# Substitutions in a nanobody directed at the serine-protein kinase RsbW

Target, RsbW from Pseudonocardiaceae: MSEVGTSPVVRAHGVRAVEVKVFADAEQVPLLRSFAADIAMRLDFDLDAIEDLRMAVDEACSLLVRAAVPGSALACGFEPGEQVITVRVGVDATGPTPPSADAMGWQILTTLAQGVTERVEPAGGGHRVTIELTSGPAGIDSP

Starting nanobody, numbered sequentially: EVQLLESGGGLVQPGGSLRLSCAASGFTFSKSAMSWVRQAPGKGPEWVSGIGRSGSRTYYADSVKGRFTISRDNSKNTLYLQMNSLRAEDTAVYYCARSEEGSYGGELEYRGQGTLVTVSS

The two are predicted to dock like this:
Amino acid sequence: MSEVGTSPVVRAHGVRAVEVKVFADAEQVPLLRSFAADIAMRLDFDLDAIEDLRMAVDEACSLLVRAAVPGSALACGFEPGEQVITVRVGVDATGPTPPSADAMGWQILTTLAQGVTERVEPAGGGHRVTIELTSGPAGIDSP
Amino acid sequence: EVQLLESGGGLVQPGGSLRLSCAASGFTFSKSAMSWVRQAPGKGPEWVSGIGRSGSRTYYADSVKGRFTISRDNSKNTLYLQMNSLRAEDTAVYYCARSEEGSYGGELEYRGQGTLVTVSS
Repeated sequence: MSEVGTSPVVRAHGVRAVEVKVFADAEQVPLLRSFAADIAMRLDFDLDAIEDLRMAVDEACSLLVRAAVPGSALACGFEPGEQVITVRVGVDATGPTPPSADAMGWQILTTLAQGVTERVEPAGGGHRVTIELTSGPAGIDSP
Repeated sequence: EVQLLESGGGLVQPGGSLRLSCAASGFTFSKSAMSWVRQAPGKGPEWVSGIGRSGSRTYYADSVKGRFTISRDNSKNTLYLQMNSLRAEDTAVYYCARSEEGSYGGELEYRGQGTLVTVSS
């Protein structure tokens, strides 16, 4: 008997891993922001957590769009887990500059999400730049 | 067209308090996330605090948590920063800034002229 239509990635609350690609343009980021909010709602995040995730995705995408090769894609993957969602955002970049080189933008992003990491890897004749963030179903506003 | 006008800065002793205000015009204030950013002499800008569109979500840099409180009044198009327990290292020009409507890009697009806060013993 083959697998029951699922990947090895564990689904939470019946929500499957989702990947969305748009052009790496500032005008496209609102689509990803809205999609993030919808996914978080389906995962039963509280309203504060939905807002935090929406803002985190918006910030991460905006950091990457500025580095993207013109005409290339912005990819955003949503991977539900048991107590967190993992979001991976990536572009093909014009150079090796990591997102954290924008110290203010990076600080804002790391305030909005539970965990944030970056990766810059050689890819073909250029670079692949990704941001991975995690968020939980309760908001981050407990200072 | 977009205007942000900061006020409320001044000279204060360590441990003192100040309340900053930012009057906003030229855009739909209630649809924008807002931030306070500061720049100390000879240093790059540092993000201090942020607030979501409705005012219900607030965020703080570790250096100011527990001492500063960000708030907004959407009926008055005004952003506030209450600064308590001020320290010498809080000395900076403070700017209010917005994320552009419909996009929360990785950078804050607009800043005002700033208001100087000097904390000196």

All structures and binding outcomes described here are computational predictions, not measurements.

## R57S+G106Y

This mutant is predicted to associate far less readily than the starting design, which is the initial reference. In the reference, binder Arg57 (CDR2) forms salt bridges with target Asp48 and Asp52, and Gly106 (CDR3) makes a backbone hydrogen bond to target Arg66. The mutant cannot be placed reliably. Serine removes the complementary charge and tyrosine adds bulk, so either could be responsible.

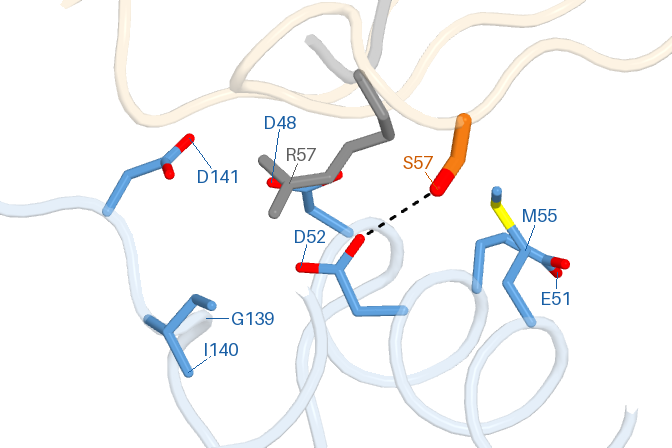
R57S near target Asp48 and Asp52, with the old side chain gray, the new one orange and target residues blue. The close-ups each come from a single predicted structure, whose polar contacts are dashed; a bond that most other predictions lack is treated as absent in the text.

## G102L+G105E

G102L+G105E gives a far worse predicted binder. The two CDR3 glycines only graze target Arg33 and Arg66, respectively, yet no dependable complex emerges without them. They may supply flexibility or clearance that the loop needs.

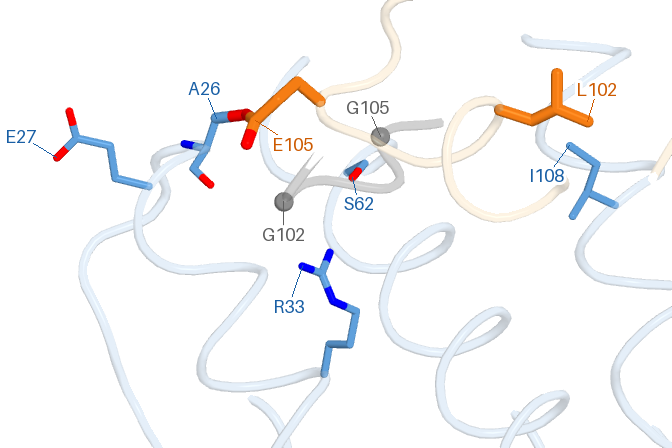
G102L+G105E with target Glu27, Arg33 and Ser62.

## Y59F+G106E

The modelled Y59F+G106E complex is far less tight than the reference, and its geometry is uncertain. Binder Tyr59 (CDR2) hydrogen-bonds to target Asp52 and rests against Met55, Thr111, Leu112 and Ile140. Phenylalanine lacks the bonding hydroxyl, but its effect cannot be separated from that of replacing binder Gly106.

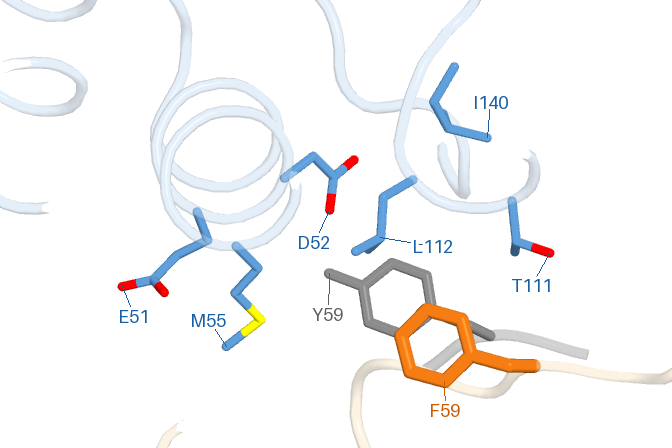
Y59F among target Asp52, Met55, Thr111 and Leu112.

## Y59G+Y104R

With Y59G+Y104R, interaction is expected to be strongly disfavoured. Glycine removes the well-packed binder Tyr59 side chain, while arginine replaces a CDR3 tyrosine that only brushes target Ser62. No convincing binding mode results.

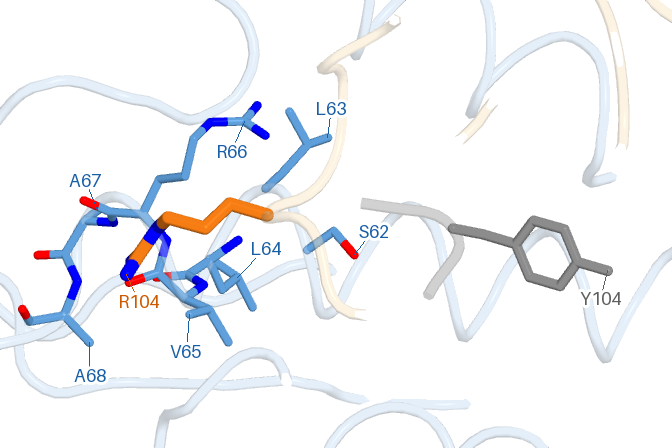
Y104R overlaid on the reference pose, near target Ser62 and Arg66.

## R53K+G106K

Carrying R53K+G106K, the nanobody is predicted to bind much like the reference, which is retained. Binder Arg53 (CDR2) sits near the like-charged target Arg54; this proximity disappears, as does the Gly106 bond to target Arg66. Neither lysine makes a lasting contact. In a shifted pose, binder Arg57 bonds to the target Ile140 backbone and binder Tyr104 meets target Met55, so gains and losses may cancel.

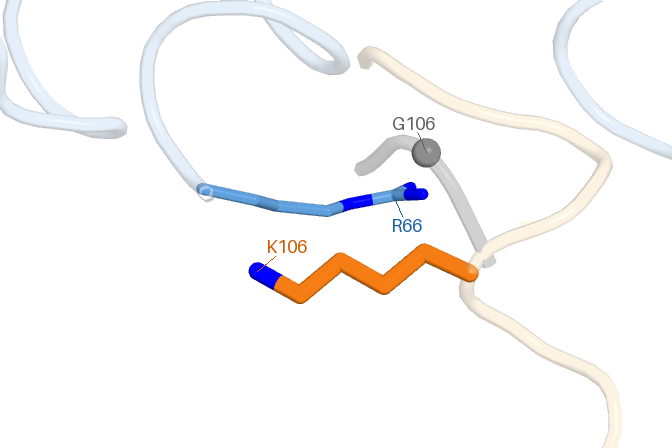
G106K near target Arg66, with the reference binder overlaid on the new pose.

## Y59G

If Y59G is made alone, the nanobody is expected to bind worse. Its placement becomes uncertain, probably because both the ring packing and the hydrogen bond to target Asp52 are removed. The penalty is smaller than for Y59G+Y104R, suggesting that arginine adds a cost in that background.

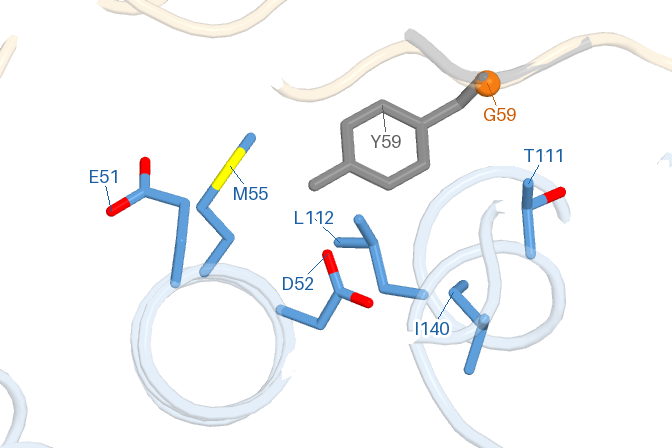
Y59G overlaid on the reference pose, among target Asp52, Met55 and Leu112.

## A33P+G102Y

This mutant is predicted to associate less readily than the reference. Binder Ala33 (CDR1) and Gly102 make only marginal contact with target Met55 and Arg33, respectively, which explains little, and the mutant has no well-defined pose. Backbone restriction by proline or crowding by tyrosine is possible.

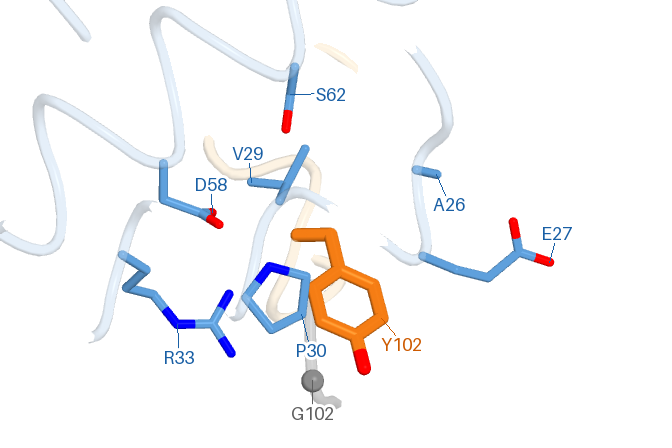
G102Y overlaid on the reference pose, near target Pro30, Arg33 and Asp58.

## A33T+G52I

A33T+G52I gives a better predicted binder and becomes the reference. Binder Thr33 packs against target Met55, which alanine hardly reaches, and Ile52 (CDR2) lies against target Glu51, where glycine has no stable contact. The branched side chains plausibly fill vacant space, together outweighing the lost contact between binder Tyr59 and target Met55.

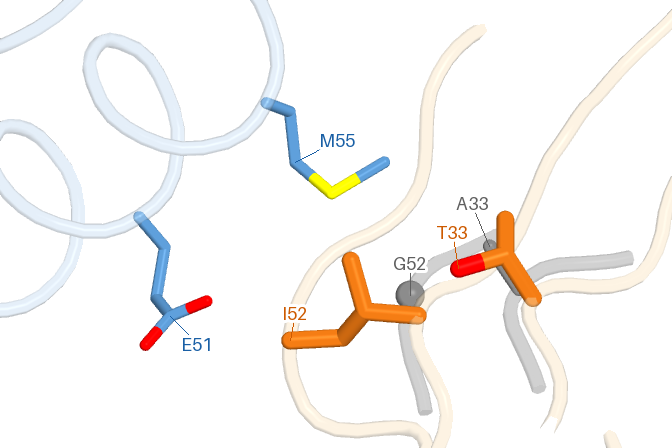
A33T+G52I beside target Glu51 and Met55.

## E101Q+E107D

The computed E101Q+E107D complex is less tight than the reference. In CDR3, Glu107 forms a salt bridge with target Arg66, which the shorter aspartate scarcely reaches, and binder Arg57 also loses its bridge to target Asp141. Hydrogen bonds appear, including those from binder Gln101 to target Arg33 and from binder Ser103 to target Glu59, but apparently do not compensate.

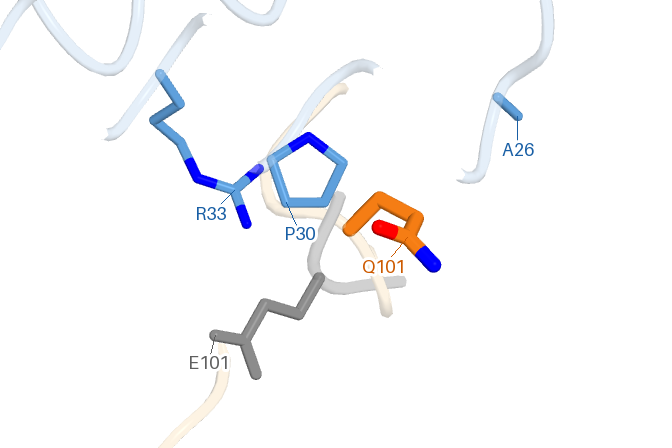
E101Q near target Ala26, Pro30 and Arg33.

## R57D+E101K

With R57D+E101K, interaction is predicted to be heavily disfavoured. No reliable pose remains. Aspartate would face target Asp48, Asp52 and Asp141, the salt-bridge partners of binder Arg57, while lysine would lie near target Arg33. Either charge reversal could cause repulsion.

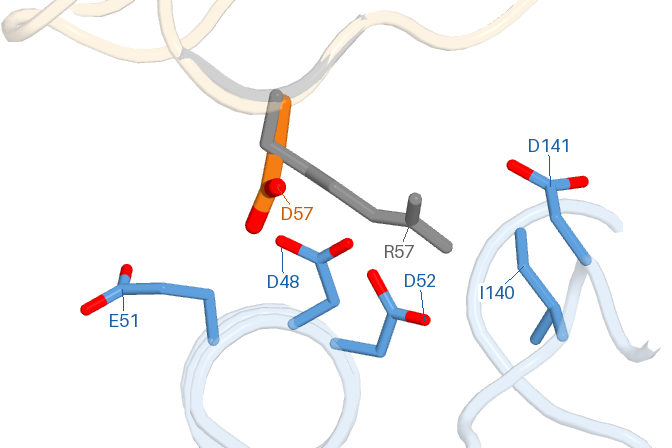
R57D overlaid on the reference pose, near target Asp48, Asp52 and Asp141.

## Y59R+G106A

Carrying Y59R+G106A, the nanobody is modelled as binding worse than the reference. Binder Arg59 exchanges the tyrosine's contacts with target Asp52, Leu112 and Ile140 for hydrogen bonds to the backbone of Thr110, Ala113 and Gln114. Binder Ala106 lacks the glycine's backbone bond to target Glu59. The pose shifts, separating binder Trp47 and Ile52 from target Thr111 and Glu51, respectively, which may add to the cost.

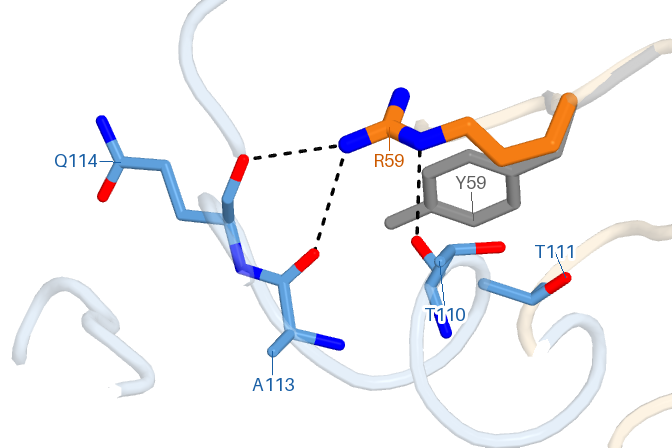
Y59R near target Thr110, Ala113 and Gln114, with the reference binder overlaid on the new pose.

## Y59W+Y104R

If Y59W+Y104R is introduced, binding is expected to improve, and this mutant becomes the reference. Binder Trp59 keeps the bond to target Asp52 and the contact with Leu112, while trading Ile140 for Glu51 and Met55. Binder Arg104 gives up the tyrosine's packing against target Glu59 and only skims Arg33, Asp58 and Ser62. The indole, a broader ring that still donates a hydrogen bond, seems the likelier contributor, although it is not tested alone.

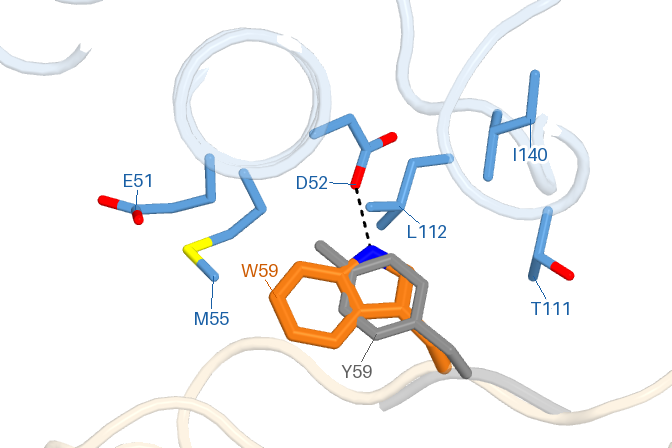
Y59W among target Glu51, Asp52, Met55 and Leu112.

## R57S+W59Y

This mutant is predicted to associate far less readily than the reference, and cannot be positioned with confidence. Serine cannot reproduce the binder Arg57 salt bridges to target Asp48, Asp52 and Asp141. Because binder Tyr59 supports a defined complex in earlier references, charge loss is the stronger suspect.

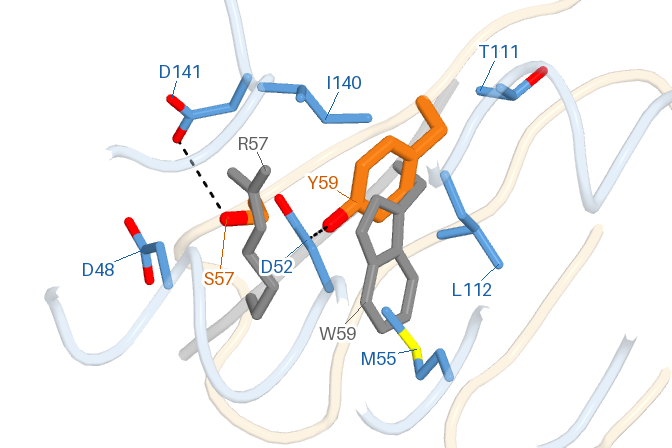
R57S+W59Y near target Asp48, Asp52, Met55 and Asp141.

## R57N+E107D

R57N+E107D gives a much poorer predicted binder, with no trustworthy pose. Binder Glu107 has little contact with target Arg66 in this reference, so suspicion falls mainly on neutral asparagine, which cannot form salt bridges with the target aspartates.

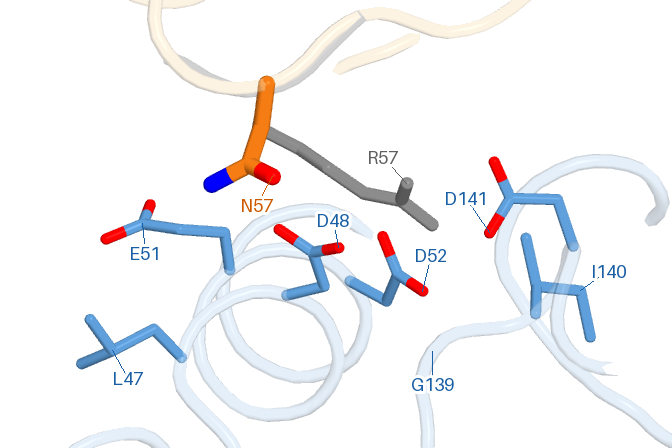
R57N overlaid on the reference pose, near target Asp48, Asp52 and Asp141.

## S56D+R57V

The S56D+R57V complex is computed to be far less tight than the reference, and its arrangement is unresolved. Valine removes the binder Arg57 charge, while aspartate replaces Ser56 (CDR2) at the edge of target Asp48. Both seem poorly matched to an acidic surface.

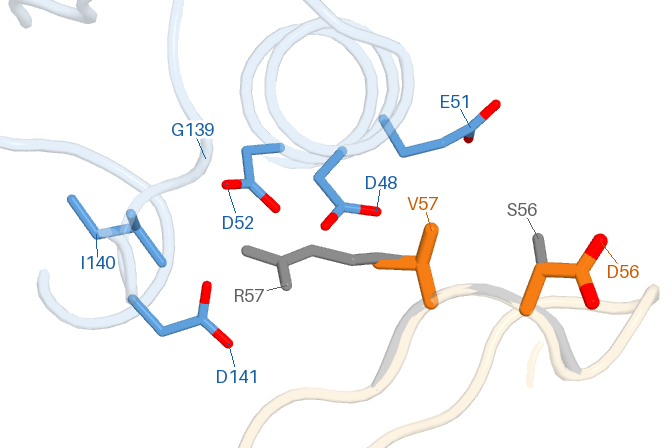
S56D+R57V overlaid on the reference pose, near target Asp48, Glu51 and Asp52.

## W59H+R104H

With W59H+R104H, interaction is expected to be strongly disfavoured. Binder His59 still bonds to target Asp52 and contacts Thr111 and Leu112, but lacks the tryptophan's packing against Glu51 and Met55. Binder His104 settles against target Asp58, and binder Arg53 approaches target Arg54. Reduced ring area and repulsion may contribute, but binder Thr33 and Ser56 gain contacts, leaving the size of the loss partly unexplained.

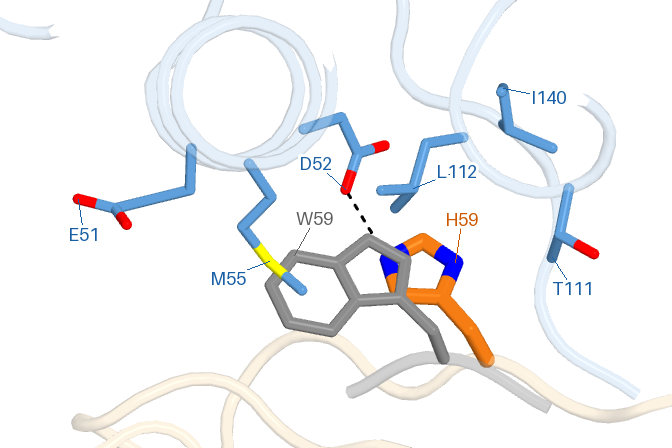
W59H among target Asp52, Met55, Thr111 and Leu112.

## R104L

Carrying R104L, the nanobody is predicted to bind better than the reference, and the substitution is kept. Whereas arginine lies loosely near polar residues, binder Leu104 packs against target Met55, Ile108 and Leu112, probably burying this hydrophobic helical surface. Binder Glu101 and Ser103 also gain hydrogen bonds to target Arg33 and Asp58, respectively, and framework Pro45 regains contact with target Met104.

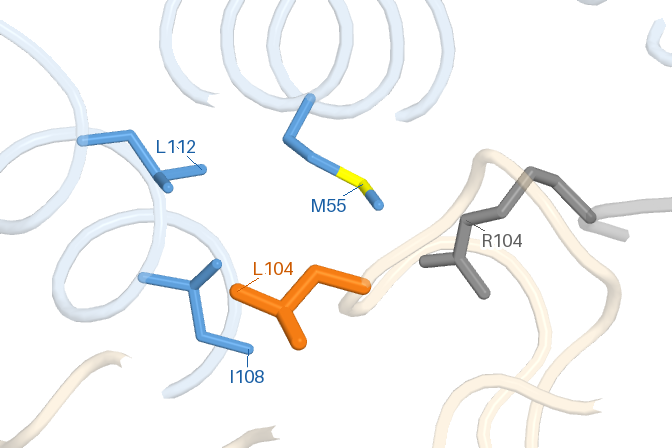
R104L near target Met55, Ile108 and Leu112, with the previous binder overlaid on the new pose.

## A33T+G52I+Y59W+Y104L

The best design of the series combines these substitutions and is predicted to bind far better than the starting nanobody.

Final sequence: EVQLLESGGGLVQPGGSLRLSCAASGFTFSKSTMSWVRQAPGKGPEWVSGIIRSGSRTWYADSVKGRFTISRDNSKNTLYLQMNSLRAEDTAVYYCARSEEGSLGGELEYRGQGTLVTVSS

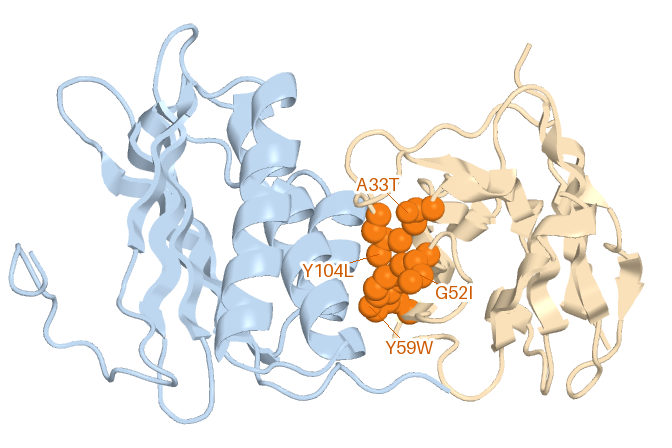
The final complex, with the target pale blue, the binder pale orange and the A33T+G52I+Y59W+Y104L side chains as orange spheres.

The predictions favour a binder that matches both the acidic and the hydrophobic surfaces of RsbW. Binder position 57 calls for arginine facing target Asp48 and Asp52. Position 59 suits a large aromatic hydrogen-bond donor such as tryptophan, and position 104 suits leucine against target Met55, Ile108 and Leu112. The branched binder residues Thr33 and Ile52 are favoured as a pair.

Around these, the nonpolar framework residues Val37, Pro45 and Trp47 cover target Met104. CDR3 holds target Arg33 through a Glu100 salt bridge and backbone hydrogen bonds, and its Gly106 bonds to target Glu59 and Arg66.

The predictions disfavour neutral or acidic residues at binder position 57, and glycine, histidine or arginine at 59. They also argue for caution in shortening Glu107 or enlarging the CDR3 glycines, although Lys106 is tolerated alongside R53K. Apart from Y59G, these cautions rest on paired substitutions.